Client: The target is an Archease domain-containing protein from Actinomycetes.

Target sequence: MLGDTGDDRQARERGESGHRAVPHTADIRIEAWASSRERCLAEAVLAMVECFADVSGVRPTAVDRVRLAEGCDEDLLAMLLDEVIFRLEVHGQVPVDVEADEDDGGLDVRLAVAGLAEVEITGAAPKAVAWHELRIGPDAYGWSCAVTVDA

Starting binder sequence: SEKEKEDLRILIKLVEKLQEIIEKYGGLPADELVRMVKKQVDEAVAAIENPEFKRYAKYIFLHTKQFLEQGNLAYVKWYLKTKLRQVKKALAQ

Consultant: All structures here are computed, so every effect on binding is a prediction rather than a measurement.

Client: What does W78→I do in the binder's fourth helix?

Consultant: It is predicted to be severely damaging. The tryptophan lies against target I85, F86, E89 and V90 and hydrogen-bonds to E89. With isoleucine, no reliable bound arrangement emerges, probably because a small branched side chain can neither cover that helical patch nor donate the bond.

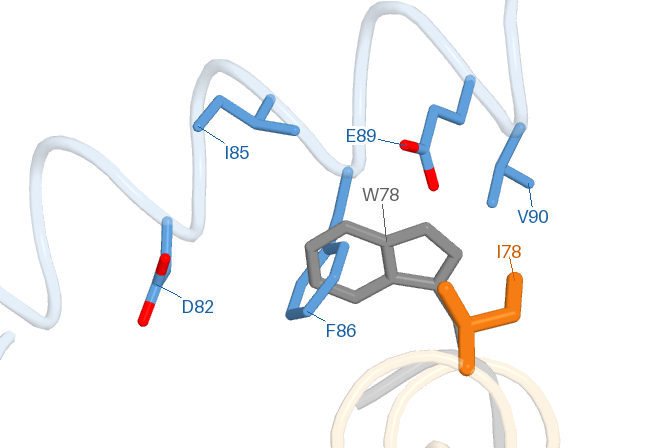
W78→I near target I85, F86, E89 and V90, with the old side chain gray, the new one orange and target residues blue. Only one of the repeated predictions is pictured each time, with dashes for its possible hydrogen bonds; the text follows the consensus of the predictions, so the two can differ.

Client: And Q66→M, in the binder's third helix?

Consultant: This mutation is predicted to be tolerated, with no gain, so the starting design remains the incumbent, the best so far. A hydrogen bond to the backbone of target R67 gives way to nonpolar contact with target L68 and M79, plausibly an even trade.

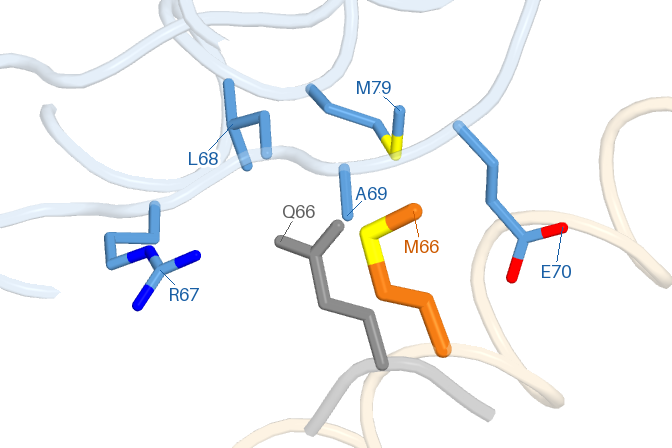
Q66→M beside target R67, L68 and M79.

Client: How about E52→Q, earlier in that helix?

Consultant: The predicted effect is neutral, and it is not kept. Glutamate only grazes target W131 and H132, whereas glutamine rests against W131. Elsewhere, gains and losses may cancel: binder W78, for example, picks up target D82 but loses packing with E89 and V90.

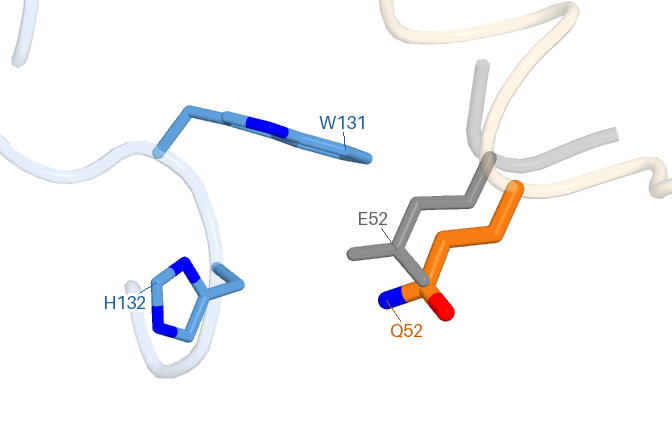
E52→Q beside target W131 and H132.

Client: What happens with Q66→Y?

Consultant: Tyrosine is predicted to be damaging. It keeps the bond to the target R67 backbone and lies against R67, L68 and M79, while binder W78 loses packing with target E89 and V90. The neutral E52→Q shares those losses, so the contacts leave this result unexplained.

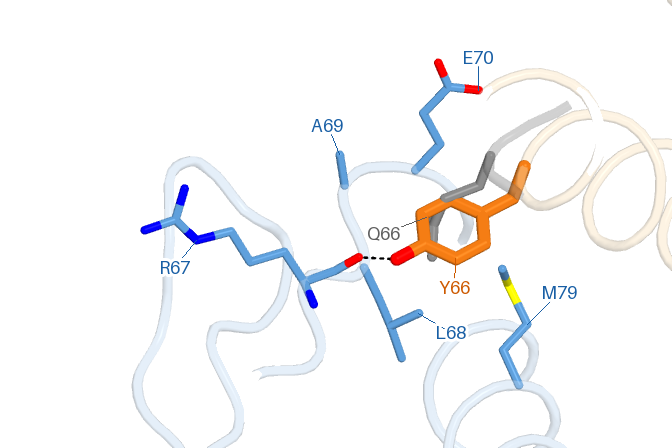
Q66→Y with target R67, L68 and M79.

Client: What about T64→I, also in helix 3?

Consultant: It is predicted to be tolerated, leaving the incumbent in place. Neither side chain touches the target consistently. New contacts elsewhere, including binder L62 with target D75, bring no evident benefit.

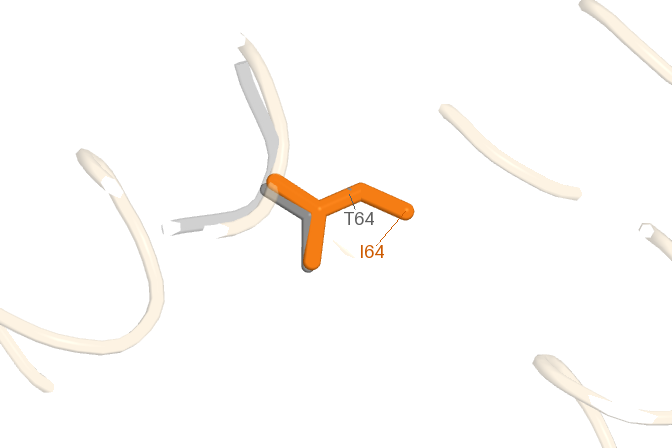
T64→I, with no target residue close enough to draw.

Client: Suppose a candidate combines L11→E in helix 1 with K65→Q in helix 3.

Consultant: Together they are predicted to be tolerated, and neither is carried forward. Position 11 has no lasting target contact either way. Binder K65 gives up its salt bridge to target E70, which suggests that this charge pair is dispensable here.

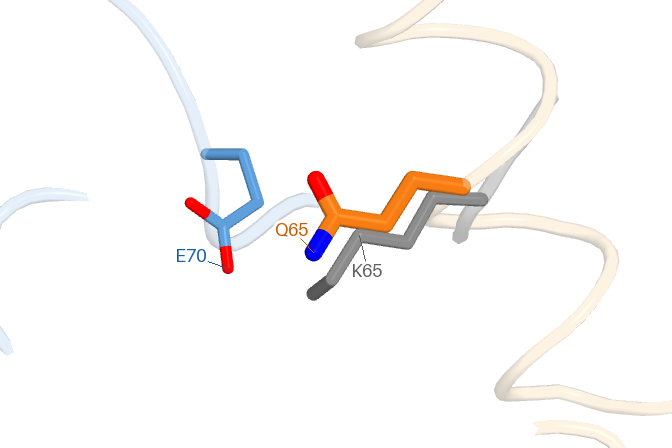
K65→Q near target E70.

Client: How does T82→V fare in helix 4?

Consultant: The prediction is essentially unchanged, so threonine stays. It only brushes target K127 and A128, while the similarly sized, nonpolar valine settles against A128. That contact seems too modest to matter.

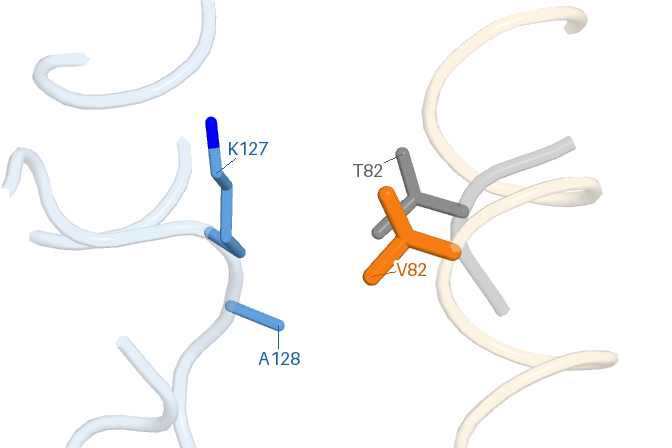
T82→V beside target K127 and A128.

Client: And Y59→N in helix 3 with Q86→M in helix 4?

Consultant: The pair is predicted to be damaging. In the incumbent, Y59 touches target A78 and M79 and hydrogen-bonds to D82, while Q86 bonds to target D150 and the V129 backbone. This candidate cannot be placed on the target with confidence, and neither mutation can be blamed alone.

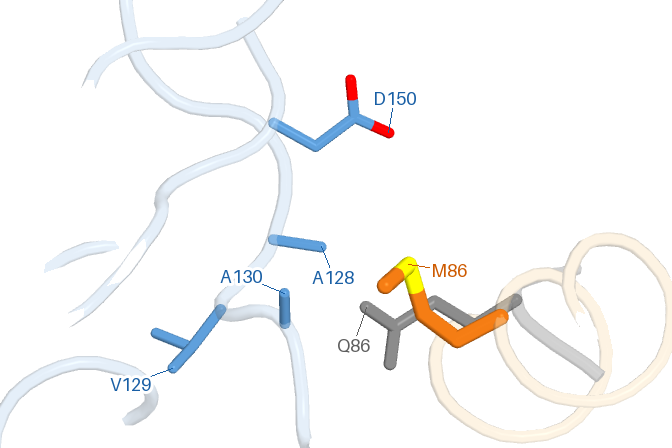
Q86→M near target V129 and D150.

Client: What about K65→M with Q86→W?

Consultant: This combination is predicted to be severely damaging. It replaces the side chains that engage target E70, V129 and D150, and its bound position is uncertain. The earlier tolerance for losing binder K65 points toward position 86, but this pair does not isolate it.

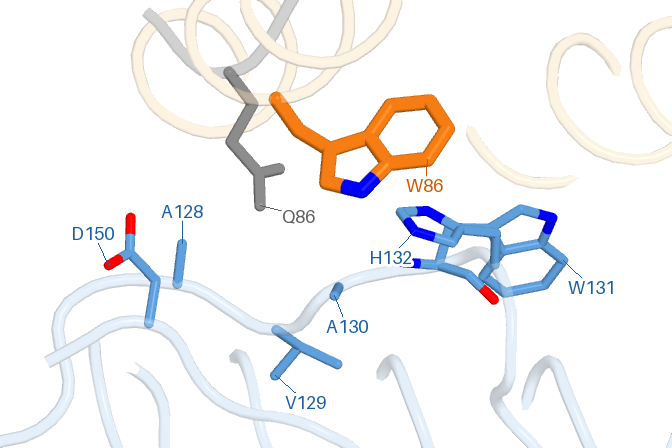
Q86→W near target V129, W131 and D150.

Client: What does Q66→R do?

Consultant: Arginine is predicted to be tolerated, without displacing the incumbent. It trades the bond to the target R67 backbone for contact with target L68 and a salt bridge to E83, apparently of similar worth.

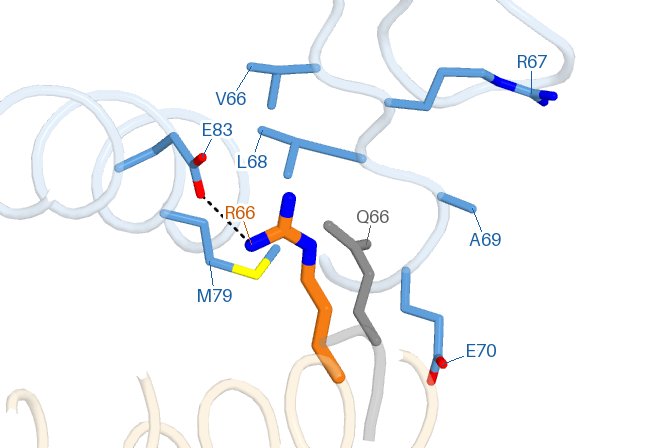
Q66→R with target R67, L68 and E83.

Client: And the neighbouring F67→R?

Consultant: That is predicted to be strongly advantageous, and this candidate becomes the incumbent. Phenylalanine sets a nonpolar ring against the acidic target E83; arginine forms a salt bridge with it, a likely reason for the gain. Binder Q70 also gains a bond to the backbone of the target's own R67, although binder K83 loses its salt bridge to target D82.

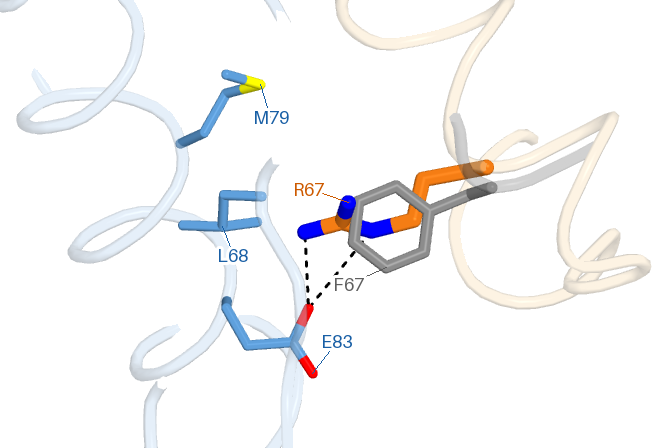
F67→R beside target L68, M79 and E83.

Client: With that arginine in place, how does Q66→R fare?

Consultant: Now it is predicted to be severely damaging. In this incumbent, Q66 touches target L68 and bonds to the A69 backbone. Arginine keeps L68 but bonds to the target R67 backbone, which binder Q70 releases, and makes no bridge to target E83. Adjacent arginines may repel each other, with E83 already occupied. A mutation's effect can depend on its neighbours.

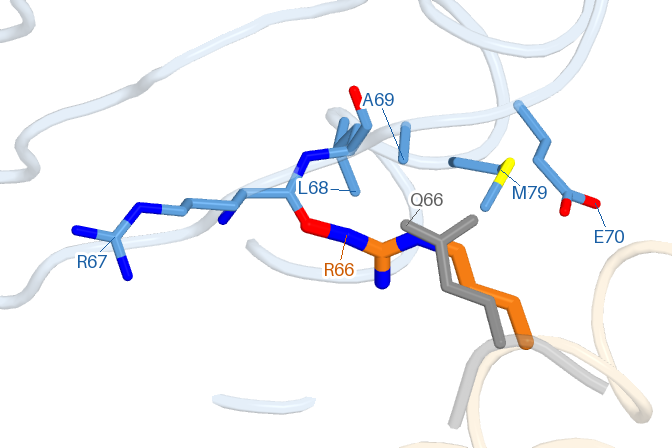
Q66→R with target R67, L68 and A69.

Client: What about Q86→W alone?

Consultant: On its own, it is predicted to be damaging. Glutamine touches target A128 and hydrogen-bonds to D150 and the V129 backbone. Tryptophan leans on target A130 and D150 but makes neither bond, and a new salt bridge from binder K89 to D150 apparently cannot compensate.

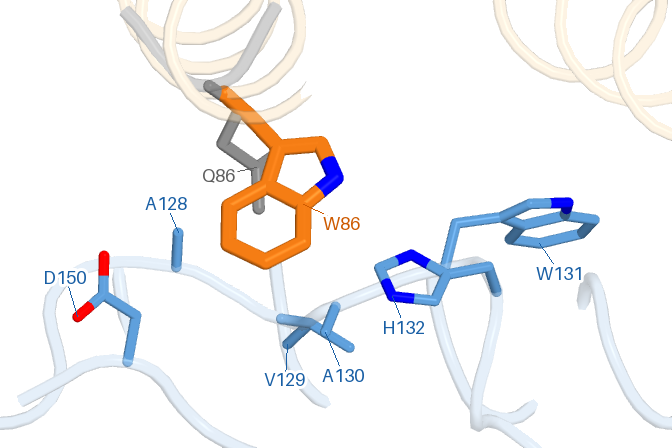
Q86→W beside target V129, A130 and D150.

Client: And Q86→N?

Consultant: Asparagine, too, is predicted to be damaging. It retains the amide but is one carbon shorter, and scarcely reaches target A128, V129 and D150. Binder L62 also loses contact with target E70 and D75. Reach seems to matter alongside polarity.

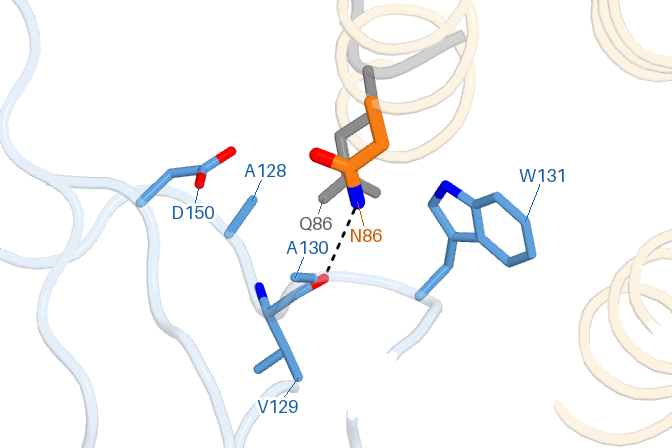
Q86→N near target A128, V129 and D150.

Client: How about N72→I, in a binder loop, with Q86→L?

Consultant: These are predicted to be damaging together, so the incumbent still carries only F67→R. Position 72 loses a faint contact with target F86. Leucine keeps target A128 but cannot make glutamine's hydrogen bonds. That fits the other replacements of Q86, though the loop mutation may contribute.

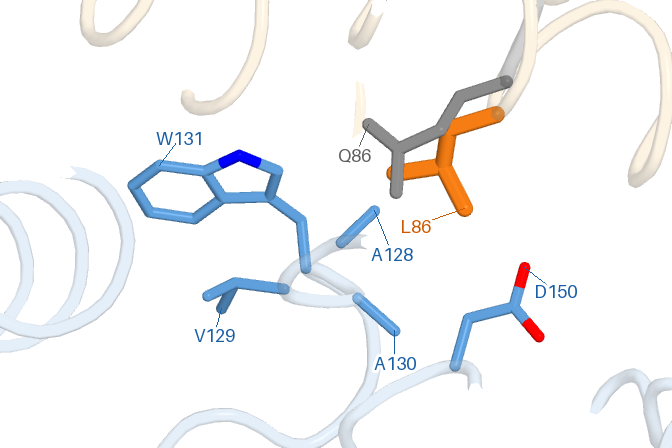
Q86→L beside target A128, V129 and D150.

Client: What does H63→D do in helix 3?

Consultant: It is predicted to be strongly advantageous and joins F67→R in the incumbent. Histidine touches target M79 and D82; aspartate keeps M79 but puts a negative charge near D82, normally a penalty. Its own contacts therefore don't explain the gain. Perhaps the smaller side chain lets the helix settle, since binder Y59 gains packing and a backbone hydrogen bond with target M79, and binder E52 meets target W131.

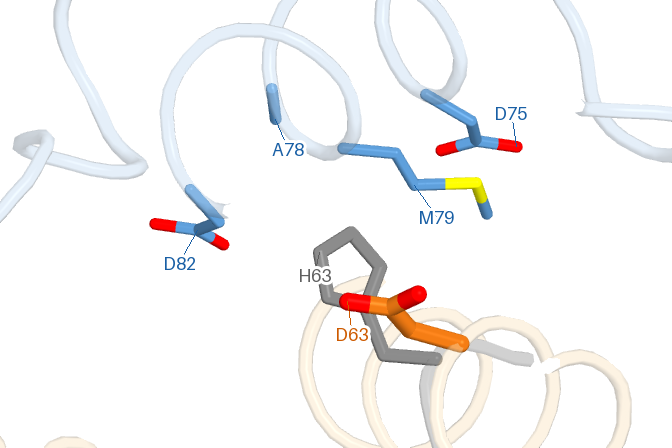
H63→D beside target M79 and D82.

Client: And Y59→H in helix 3 with A74→E in helix 4?

Consultant: The pair is predicted to be advantageous, and both are kept. Histidine gives up tyrosine's contacts with target A78, M79 and D82, but stays against D75, hydrogen-bonds to it and reaches W131. Glutamate keeps alanine's contact with target F86 and extends to V90 and a hydrogen bond with H91. Either new polar contact could help, and the credit cannot be divided.

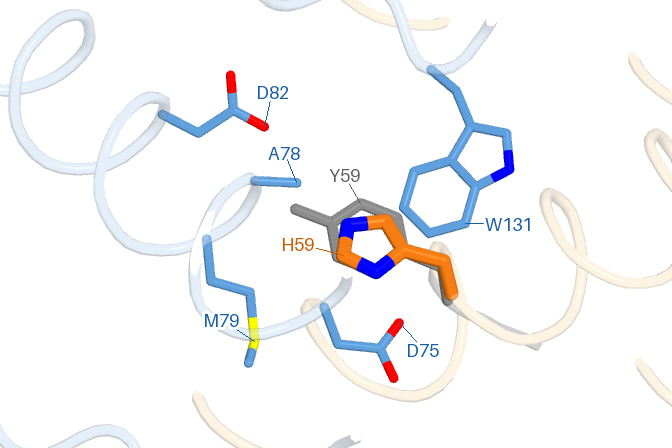
Y59→H with target D75, M79, D82 and W131.

Client: Which candidate is best overall?

Consultant: The one carrying Y59→H, H63→D, F67→R and A74→E. It has a confidently modelled interface and is predicted to bind far better than the start.

Final binder sequence: SEKEKEDLRILIKLVEKLQEIIEKYGGLPADELVRMVKKQVDEAVAAIENPEFKRYAKHIFLDTKQRLEQGNLEYVKWYLKTKLRQVKKALAQ

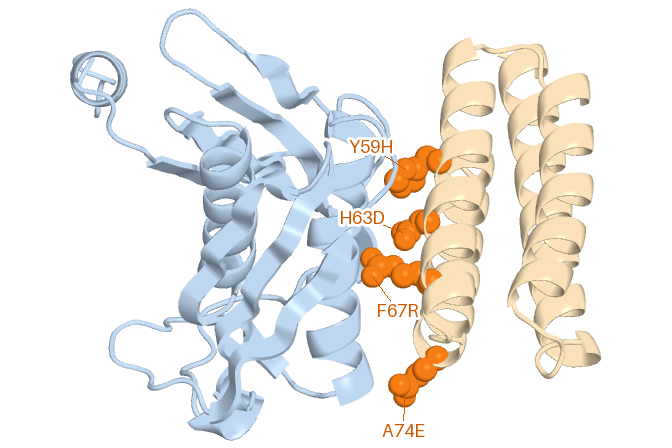
The final complex, with the target pale blue, the binder pale orange and side chains that differ from the start as orange spheres.

Client: So what does this target want from a binder?

Consultant: The predictions favor an interface carried by binder helices 3 and 4. In helix 4, they favor a broad aromatic at 78, where tryptophan covers target I85, F86 and V90 and bonds to E89. Position 86 calls for glutamine, whose amide reaches both target D150 and the V129 backbone.

In helix 3, they favor arginine at 67 opposite target E83, and aspartate at 63 beside target M79, possibly for its size. Histidine at 59 and glutamate at helix 4's position 74 are favored as a pair, bonding to target D75 and H91 respectively. Binder positions 11, 52, 64, 65 and 82 look more permissive, though on few substitutions.

The predictions argue against shrinking W78 to isoleucine, making Q86 shorter, bulkier or nonpolar, putting tyrosine at 66, or adding arginine at 66 when 67 already has one.